# Tuning a nanobody against a fungal CTAG/Pcc1 protein

A phenylalanine, with a glutamate right beside it, marks a largely helical site on our target, a CTAG/Pcc1 family protein from Mycenaceae.

The target sequence: MSSDPDWHTITIRIPFASAKHALIAMQAIQVDAELQPHAVKRTLSVEEDVLIATFDTLTVRLARLTVNSFLENVDLVVRTLQEFGPQADHRPS

The starting nanobody: QLQLVESGGGLVQAGGSMRLSCAASRNIRNLVMGWHRQAPGKQRELVAKIIGDLPSYADSVKGRFTISRDNTKNTVYLQMNSLKVEDTAVYYCAAERISSRAEYWGQGTQVTVSS

Folding the sequences together gives this model.
Amino acid sequence: MSSDPDWHTITIRIPFASAKHALIAMQAIQVDAELQPHAVKRTLSVEEDVLIATFDTLTVRLARLTVNSFLENVDLVVRTLQEFGPQADHRPS
Amino acid sequence: QLQLVESGGGLVQAGGSMRLSCAASRNIRNLVMGWHRQAPGKQRELVAKIIGDLPSYADSVKGRFTISRDNTKNTVYLQMNSLKVEDTAVYYCAAERISSRAEYWGQGTQVTVSS
């Protein structure tokens, strides 16, 4: 359905400090079900340290609303991860 | 809507161990889960929290307590080892949904550590 010419597709790539952080962010942002599955489809994945979000929406307005909500959630997760300290540290060489 | 029920509390001798469980009524995969405690006459304090599989602990319990989760059972655990009298408190399970800032709390379970 994402290749249907009537849908709007947006892909966003968000780098994190590590693959572990990117995976945690993906899990914290995932929802159990789409509220409007007929009009919005969001796919989350992680490649290396990058969270990848692909949005397919029926309207540009839905794309903007859904992307903005996602970015707000990314900001919240990034701030939350800063509270999880030394367990994620890397030794500088 | 999300209900959290703690169990496993009770009386334990100092130096002993105890495991608390928190059963959730719904899927907890995407939530920040945590344990807080409140001793008599004191403010409630964070003990441990977990996001995904990354735990964080209060300094007073590091090395002695372990938080874990089993998403298939919608359950969070707190393994408490080397218990001290000052660990005596009511322990509360808590959950936070980041997207809505919603917080959910259990009723609490009493942990009493005797010397």

Numbering runs sequentially along each chain, without an antibody scheme. That phenylalanine is target F84, and the binder's CDR2 surrounds it with K49, I51, L54 and S56. CDR1 and CDR3 reach nearby helical surfaces.

All structures and binding changes here are computed predictions, not measurements. Each variant mutates the binder and is compared with the reference, the best design so far.

## R29Y and L54F

R29 in CDR1 grazes target Q27 and Q30, while L54 rests against target I24 and F84. After R29Y and L54F, the binder is predicted to lose much of its affinity. No reliable pose emerges. A ring at 54 may crowd the interface, but either mutation could be responsible.

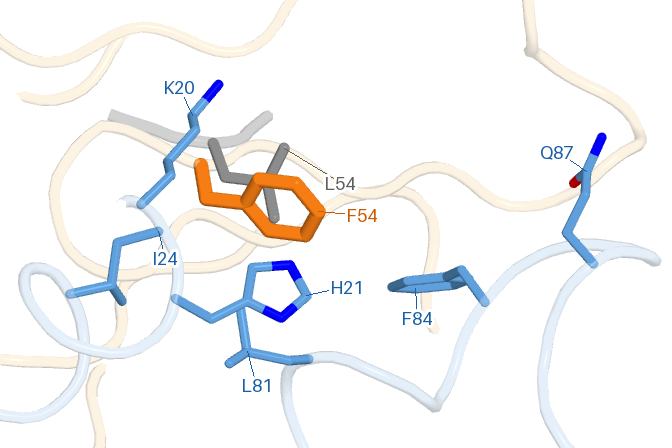
L54F near target I24 and F84, with the old side chain gray, the new one orange and target residues blue. Only one of the repeated predictions is pictured each time, with dashes for its possible hydrogen bonds; the text counts only contacts that most of the models share.

## N30I and K49F

N30 in CDR1 touches target Q27; K49 forms a salt bridge with target E83 and lies against F84. This variant's modelled affinity is far lower than the reference's. Its placement is uncertain, though phenylalanine could not preserve the charge pair.

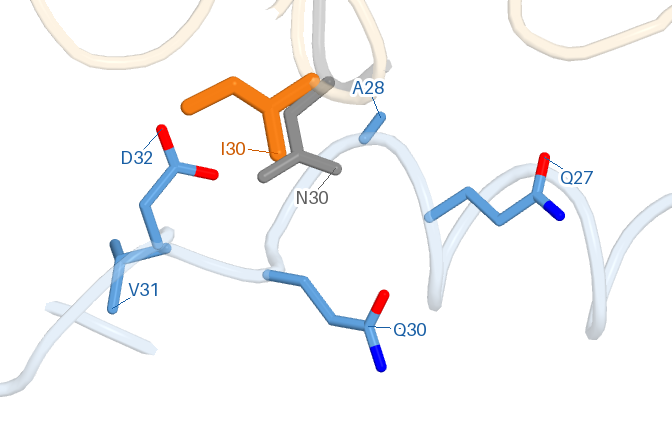
N30I, overlaid on the reference pose, near target Q27 and V31.

## N27D, K49R and I98D

N27 in CDR1 has no lasting contact, K49 pairs with target E83, and I98 in CDR3 meets target L76 and V77. Predicted binding strength falls far below the reference's. There is no dependable pose, but placing aspartate against a hydrophobic patch is one plausible cost.

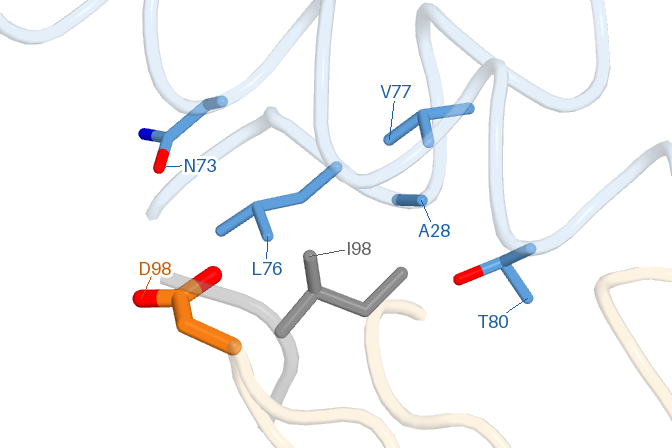
I98D, overlaid on the reference pose, near target L76 and V77.

## N27Y, K49E and S56Y

N27 has no regular partner, whereas K49 and S56 both touch target F84, with K49 also bridging to E83. Following these mutations, computed binding is sharply reduced. The model cannot place the binder confidently; E49 may repel target E83, although the tyrosines could also contribute.

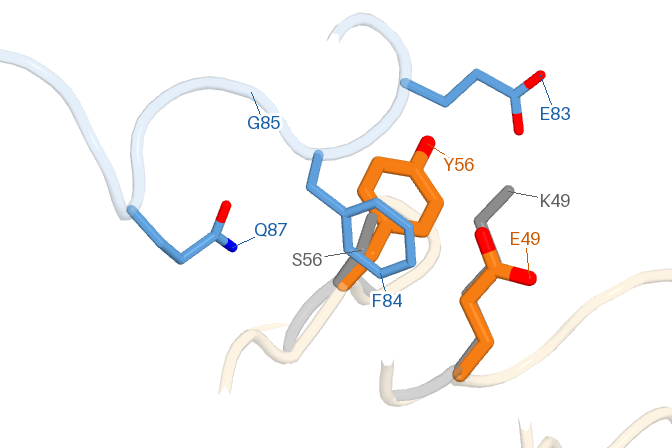
K49E and S56Y, overlaid on the reference pose, beside target E83 and F84.

## R29K

R29 only brushes target Q27 and Q30. After R29K, the binder is expected to roughly match the reference in affinity. Lysine still skims target Q27, suggesting that a conservative swap at the rim matters little. The starting design remains the reference.

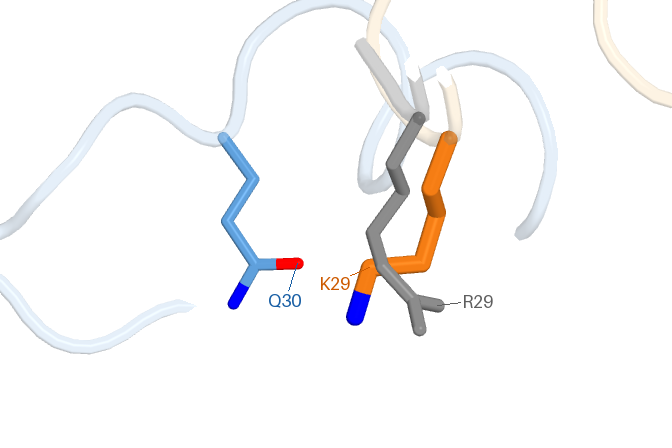
R29K beside target Q30.

## S99L

S99 in CDR3 makes glancing contact with target N73. The S99L variant's predicted affinity is higher than the reference's. Leucine settles against target I29 and N73, and the pose shifts, bringing binder V32 onto target F84 and binder I98 onto target T80. The larger nonpolar side chain probably covers surface that serine leaves open. S99L is carried forward.

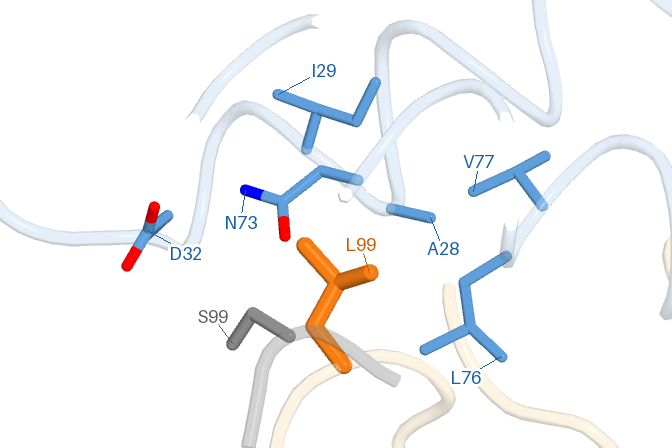
S99L near target I29 and N73.

## L99V

L99 now sits against target I29 and N73. With L99V, modelled binding strength seems level with the reference's. Valine keeps both partners, although binder V32 leaves target F84. A smaller hydrophobic residue apparently suffices, but the reference keeps leucine.

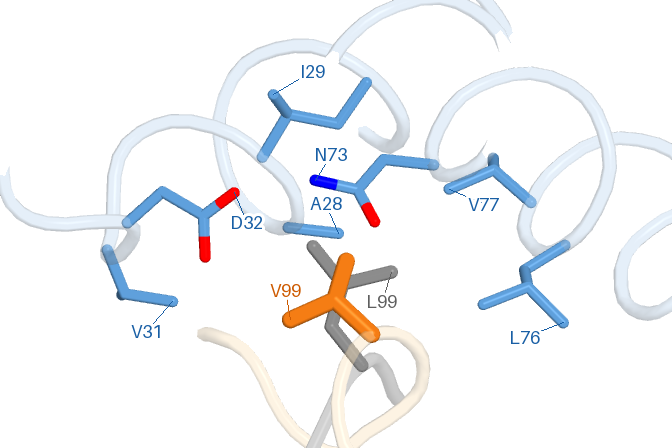
L99V near target I29, D32 and N73.

## L54V and L99I

In the current pose, L54 contacts target I24, and L99 contacts target I29 and N73. Following L54V and L99I, predicted binding is reduced. The binder shifts: V54 touches target K20 and I24, while I99 meets target D32, N73 and L76 and makes a backbone hydrogen bond to D32. Branching near the backbone may alter the fit, but valine is tolerated at 99, and neither mutation is tested alone.

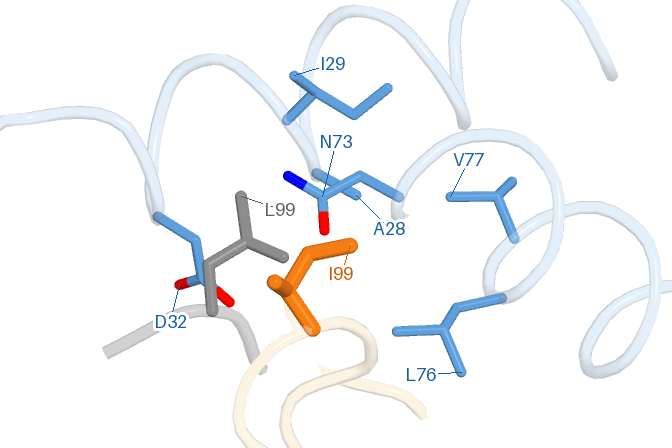
L99I near target D32, N73 and L76.

## R29Y, G52D and R97H

R29 grazes target Q27, G52 in CDR2 grazes target I24, and R97 in CDR3 has no stable partner. After these mutations, the binder shows a large computed loss in affinity. No trustworthy pose explains it. Both variants containing R29Y fare badly, but each includes other mutations.

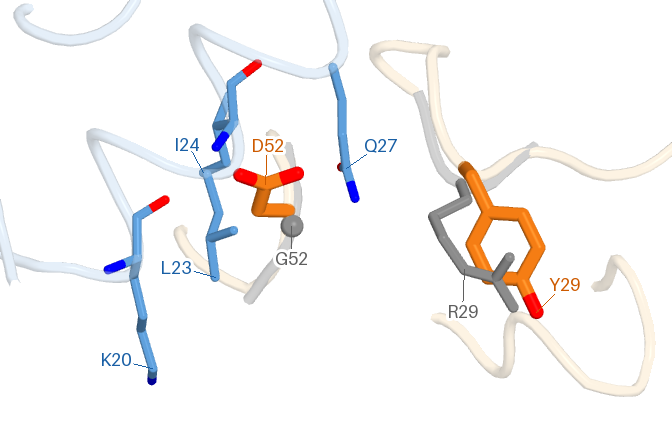
G52D and R29Y, overlaid on the reference pose, near target I24 and Q27.

## I51L and S56K

I51 lies against target I24 and F84; S56 touches target F84 and now hydrogen-bonds to the E83 backbone. The double variant's predicted affinity exceeds the reference's. Both positions keep their partners, while binder V32 loses target F84 and binder I98 loses target L76, so the contacts do not explain the gain. Leucine may fit better, or lysine may suit the acidic neighbourhood. Both mutations join the reference.

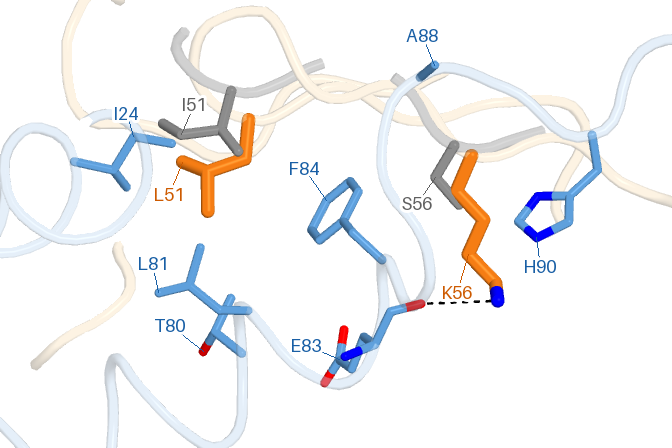
I51L and S56K near target I24, E83 and F84.

## Y57R

Y57 in CDR2 makes no consistent target contact. Computed binding strength for Y57R is about that of the reference. Arginine finds no partner either, which probably explains the indifference, and tyrosine stays.

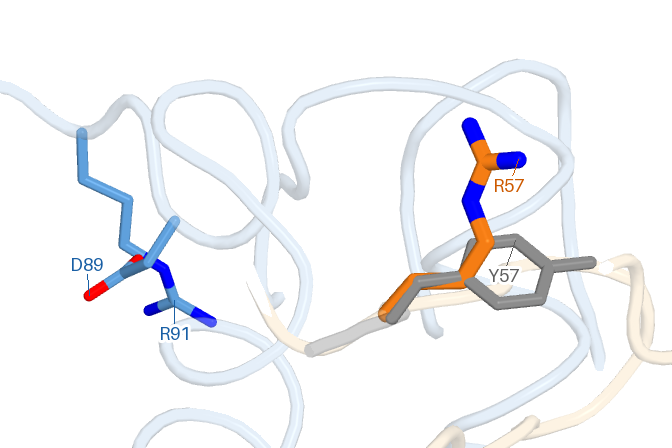
Y57R with target D89 and R91.

## Y57K and I98T

Y57 remains unengaged, while I98 rests on target V77 and T80. Following Y57K and I98T, modelled binding is weaker. K57 gains no contact, and T98 retains both neighbours. Since position 57 tolerates arginine, the likelier cause is threonine's smaller, more polar surface against target V77.

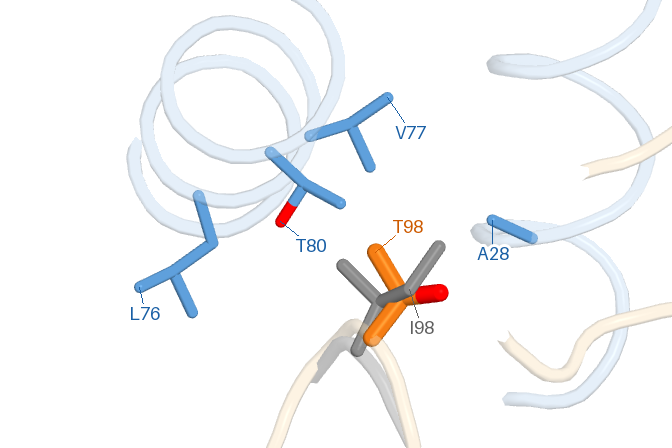
I98T near target V77 and T80.

## N30W

N30 touches target Q27 and V31 and hydrogen-bonds to the Q27 backbone. After N30W, the binder is predicted to lose affinity. Tryptophan lies against target I24 and Q27, giving up the hydrogen bond and the V31 contact. Its bulk apparently suits this spot less well than a small amide does.

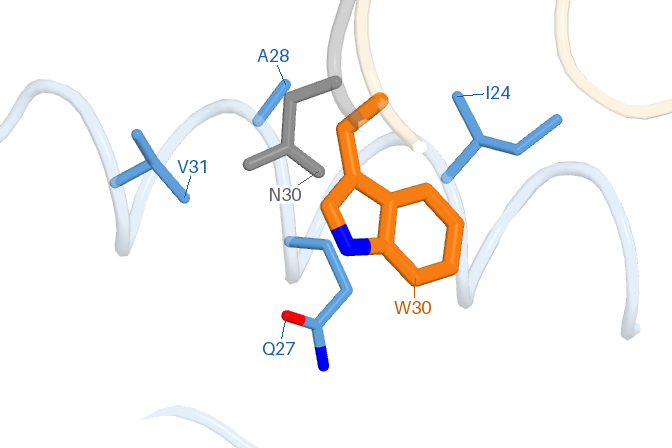
N30W near target I24, Q27 and V31.

## G52A, P55T and A102Q

Neither G52 nor CDR3's A102 holds a steady contact in this reference; P55 in CDR2 touches target D89. The triple variant's expected affinity is higher than the reference's. A52 reaches target I24, T55 brushes target F84, and Q102 stays free.

Elsewhere, binder R101 gains a hydrogen bond to target T80, binder E96 approaches the like-charged target E83, and binder N30 loses its hydrogen bond. The added packing and new bond may outweigh those costs, though no single mutation can take the credit. All three are carried forward.

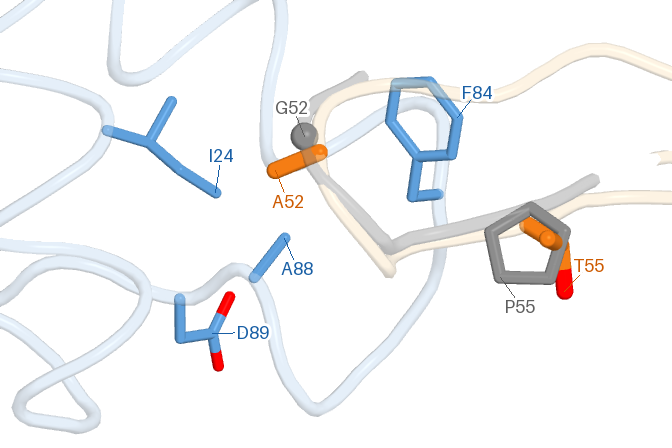
P55T and G52A near target I24, F84 and D89.

## K49W and R101V

K49 and CDR3's R101 both form salt bridges with target E83; they also contact target F84 and T80, respectively. Predicted binding strength with K49W and R101V is far below the reference's. The pose is unresolved, plausibly because target E83 loses both positive partners at once.

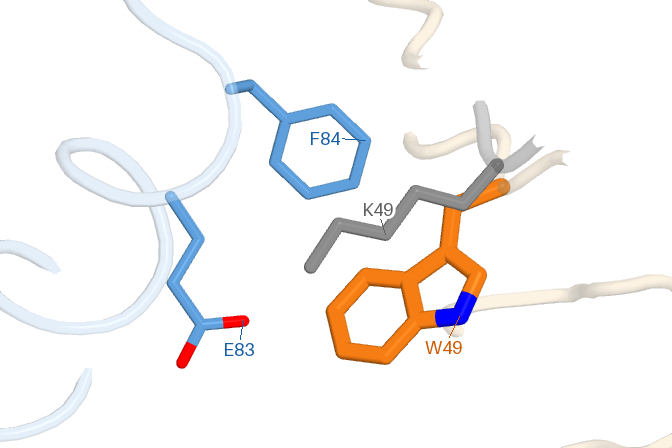
K49W beside target E83 and F84.

## I50M and D53V

In CDR2, I50 skims target F84, while D53 lies against target K20 and forms a salt bridge with it. Following I50M and D53V, computed binding is essentially unaltered. M50 remains marginal, and V53 touches target K20 without pairing charges, suggesting that this bridge contributes little. Neither mutation is kept.

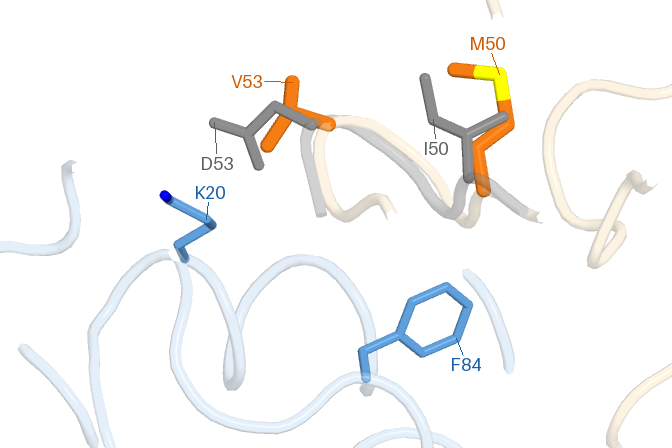
D53V and I50M near target K20 and F84.

## K49Y

K49 pairs with target E83 and leans on F84. After K49Y alone, the binder is expected to have less affinity than the reference. Tyrosine keeps the F84 contact but loses the salt bridge, while binder L99 regains target I29. This points to a role for lysine's charge that an aromatic ring cannot fill.

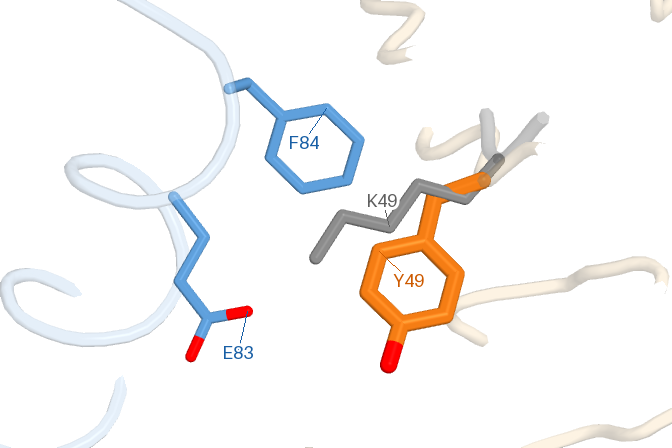
K49Y beside target E83 and F84.

## D53E

D53 touches target K20 and pairs with its charge. The D53E variant's modelled affinity is about the same as the reference's. The longer glutamate keeps the contact but drops the salt bridge, again suggesting that this pair is dispensable. Aspartate stays.

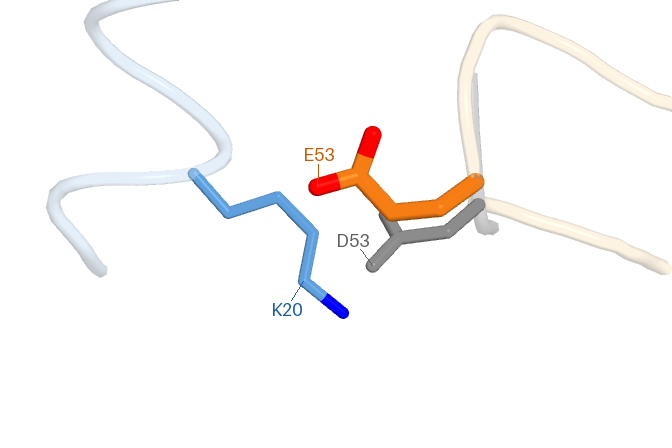
D53E beside target K20.

## The resulting design

The best design carries I51L, G52A, P55T, S56K, S99L and A102Q. It is predicted to bind far better than the starting nanobody, with moderate confidence in the modelled interface.

Its sequence: QLQLVESGGGLVQAGGSMRLSCAASRNIRNLVMGWHRQAPGKQRELVAKILADLTKYADSVKGRFTISRDNTKNTVYLQMNSLKVEDTAVYYCAAERILSRQEYWGQGTQVTVSS

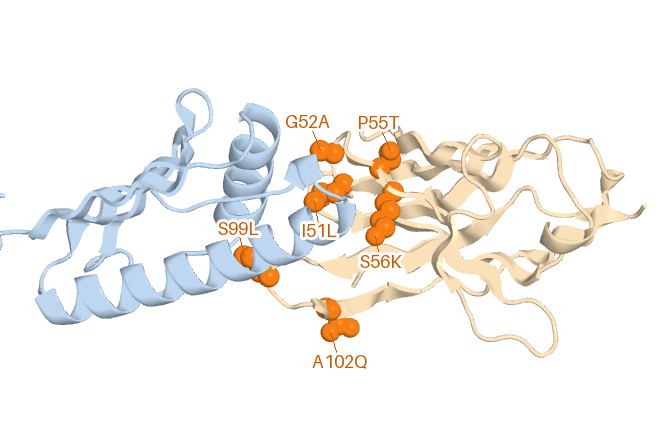
The whole complex, with the target pale blue, the binder pale orange and side chains that differ from the start as orange spheres.

## What this target wants

The predictions favor aliphatic side chains over target I24 and F84: binder L51 and L54 touch both, and A52 adds a small contact with I24. Binder K56 flanks target F84 and hydrogen-bonds to the E83 backbone. L51, A52 and K56 arrive in combined variants, so their individual value is uncertain. In CDR3, the preference is for hydrophobic I98 against target V77 and T80, and leucine or valine at 99 beside target N73.

The predictions also favor positive charge around target E83, supplied by binder K49 and R101, and a small polar residue at binder position 30 beside target Q27. The salt bridge to target K20 appears optional, and binder positions 53 and 57 allow some variety.

The clearest things to avoid are tyrosine in place of K49 and tryptophan at 30. Other replacements of K49, polar residues at 98, aspartate at 52, tyrosine at 29 and changes to L54 also accompany weaker predicted binding, though only alongside other mutations.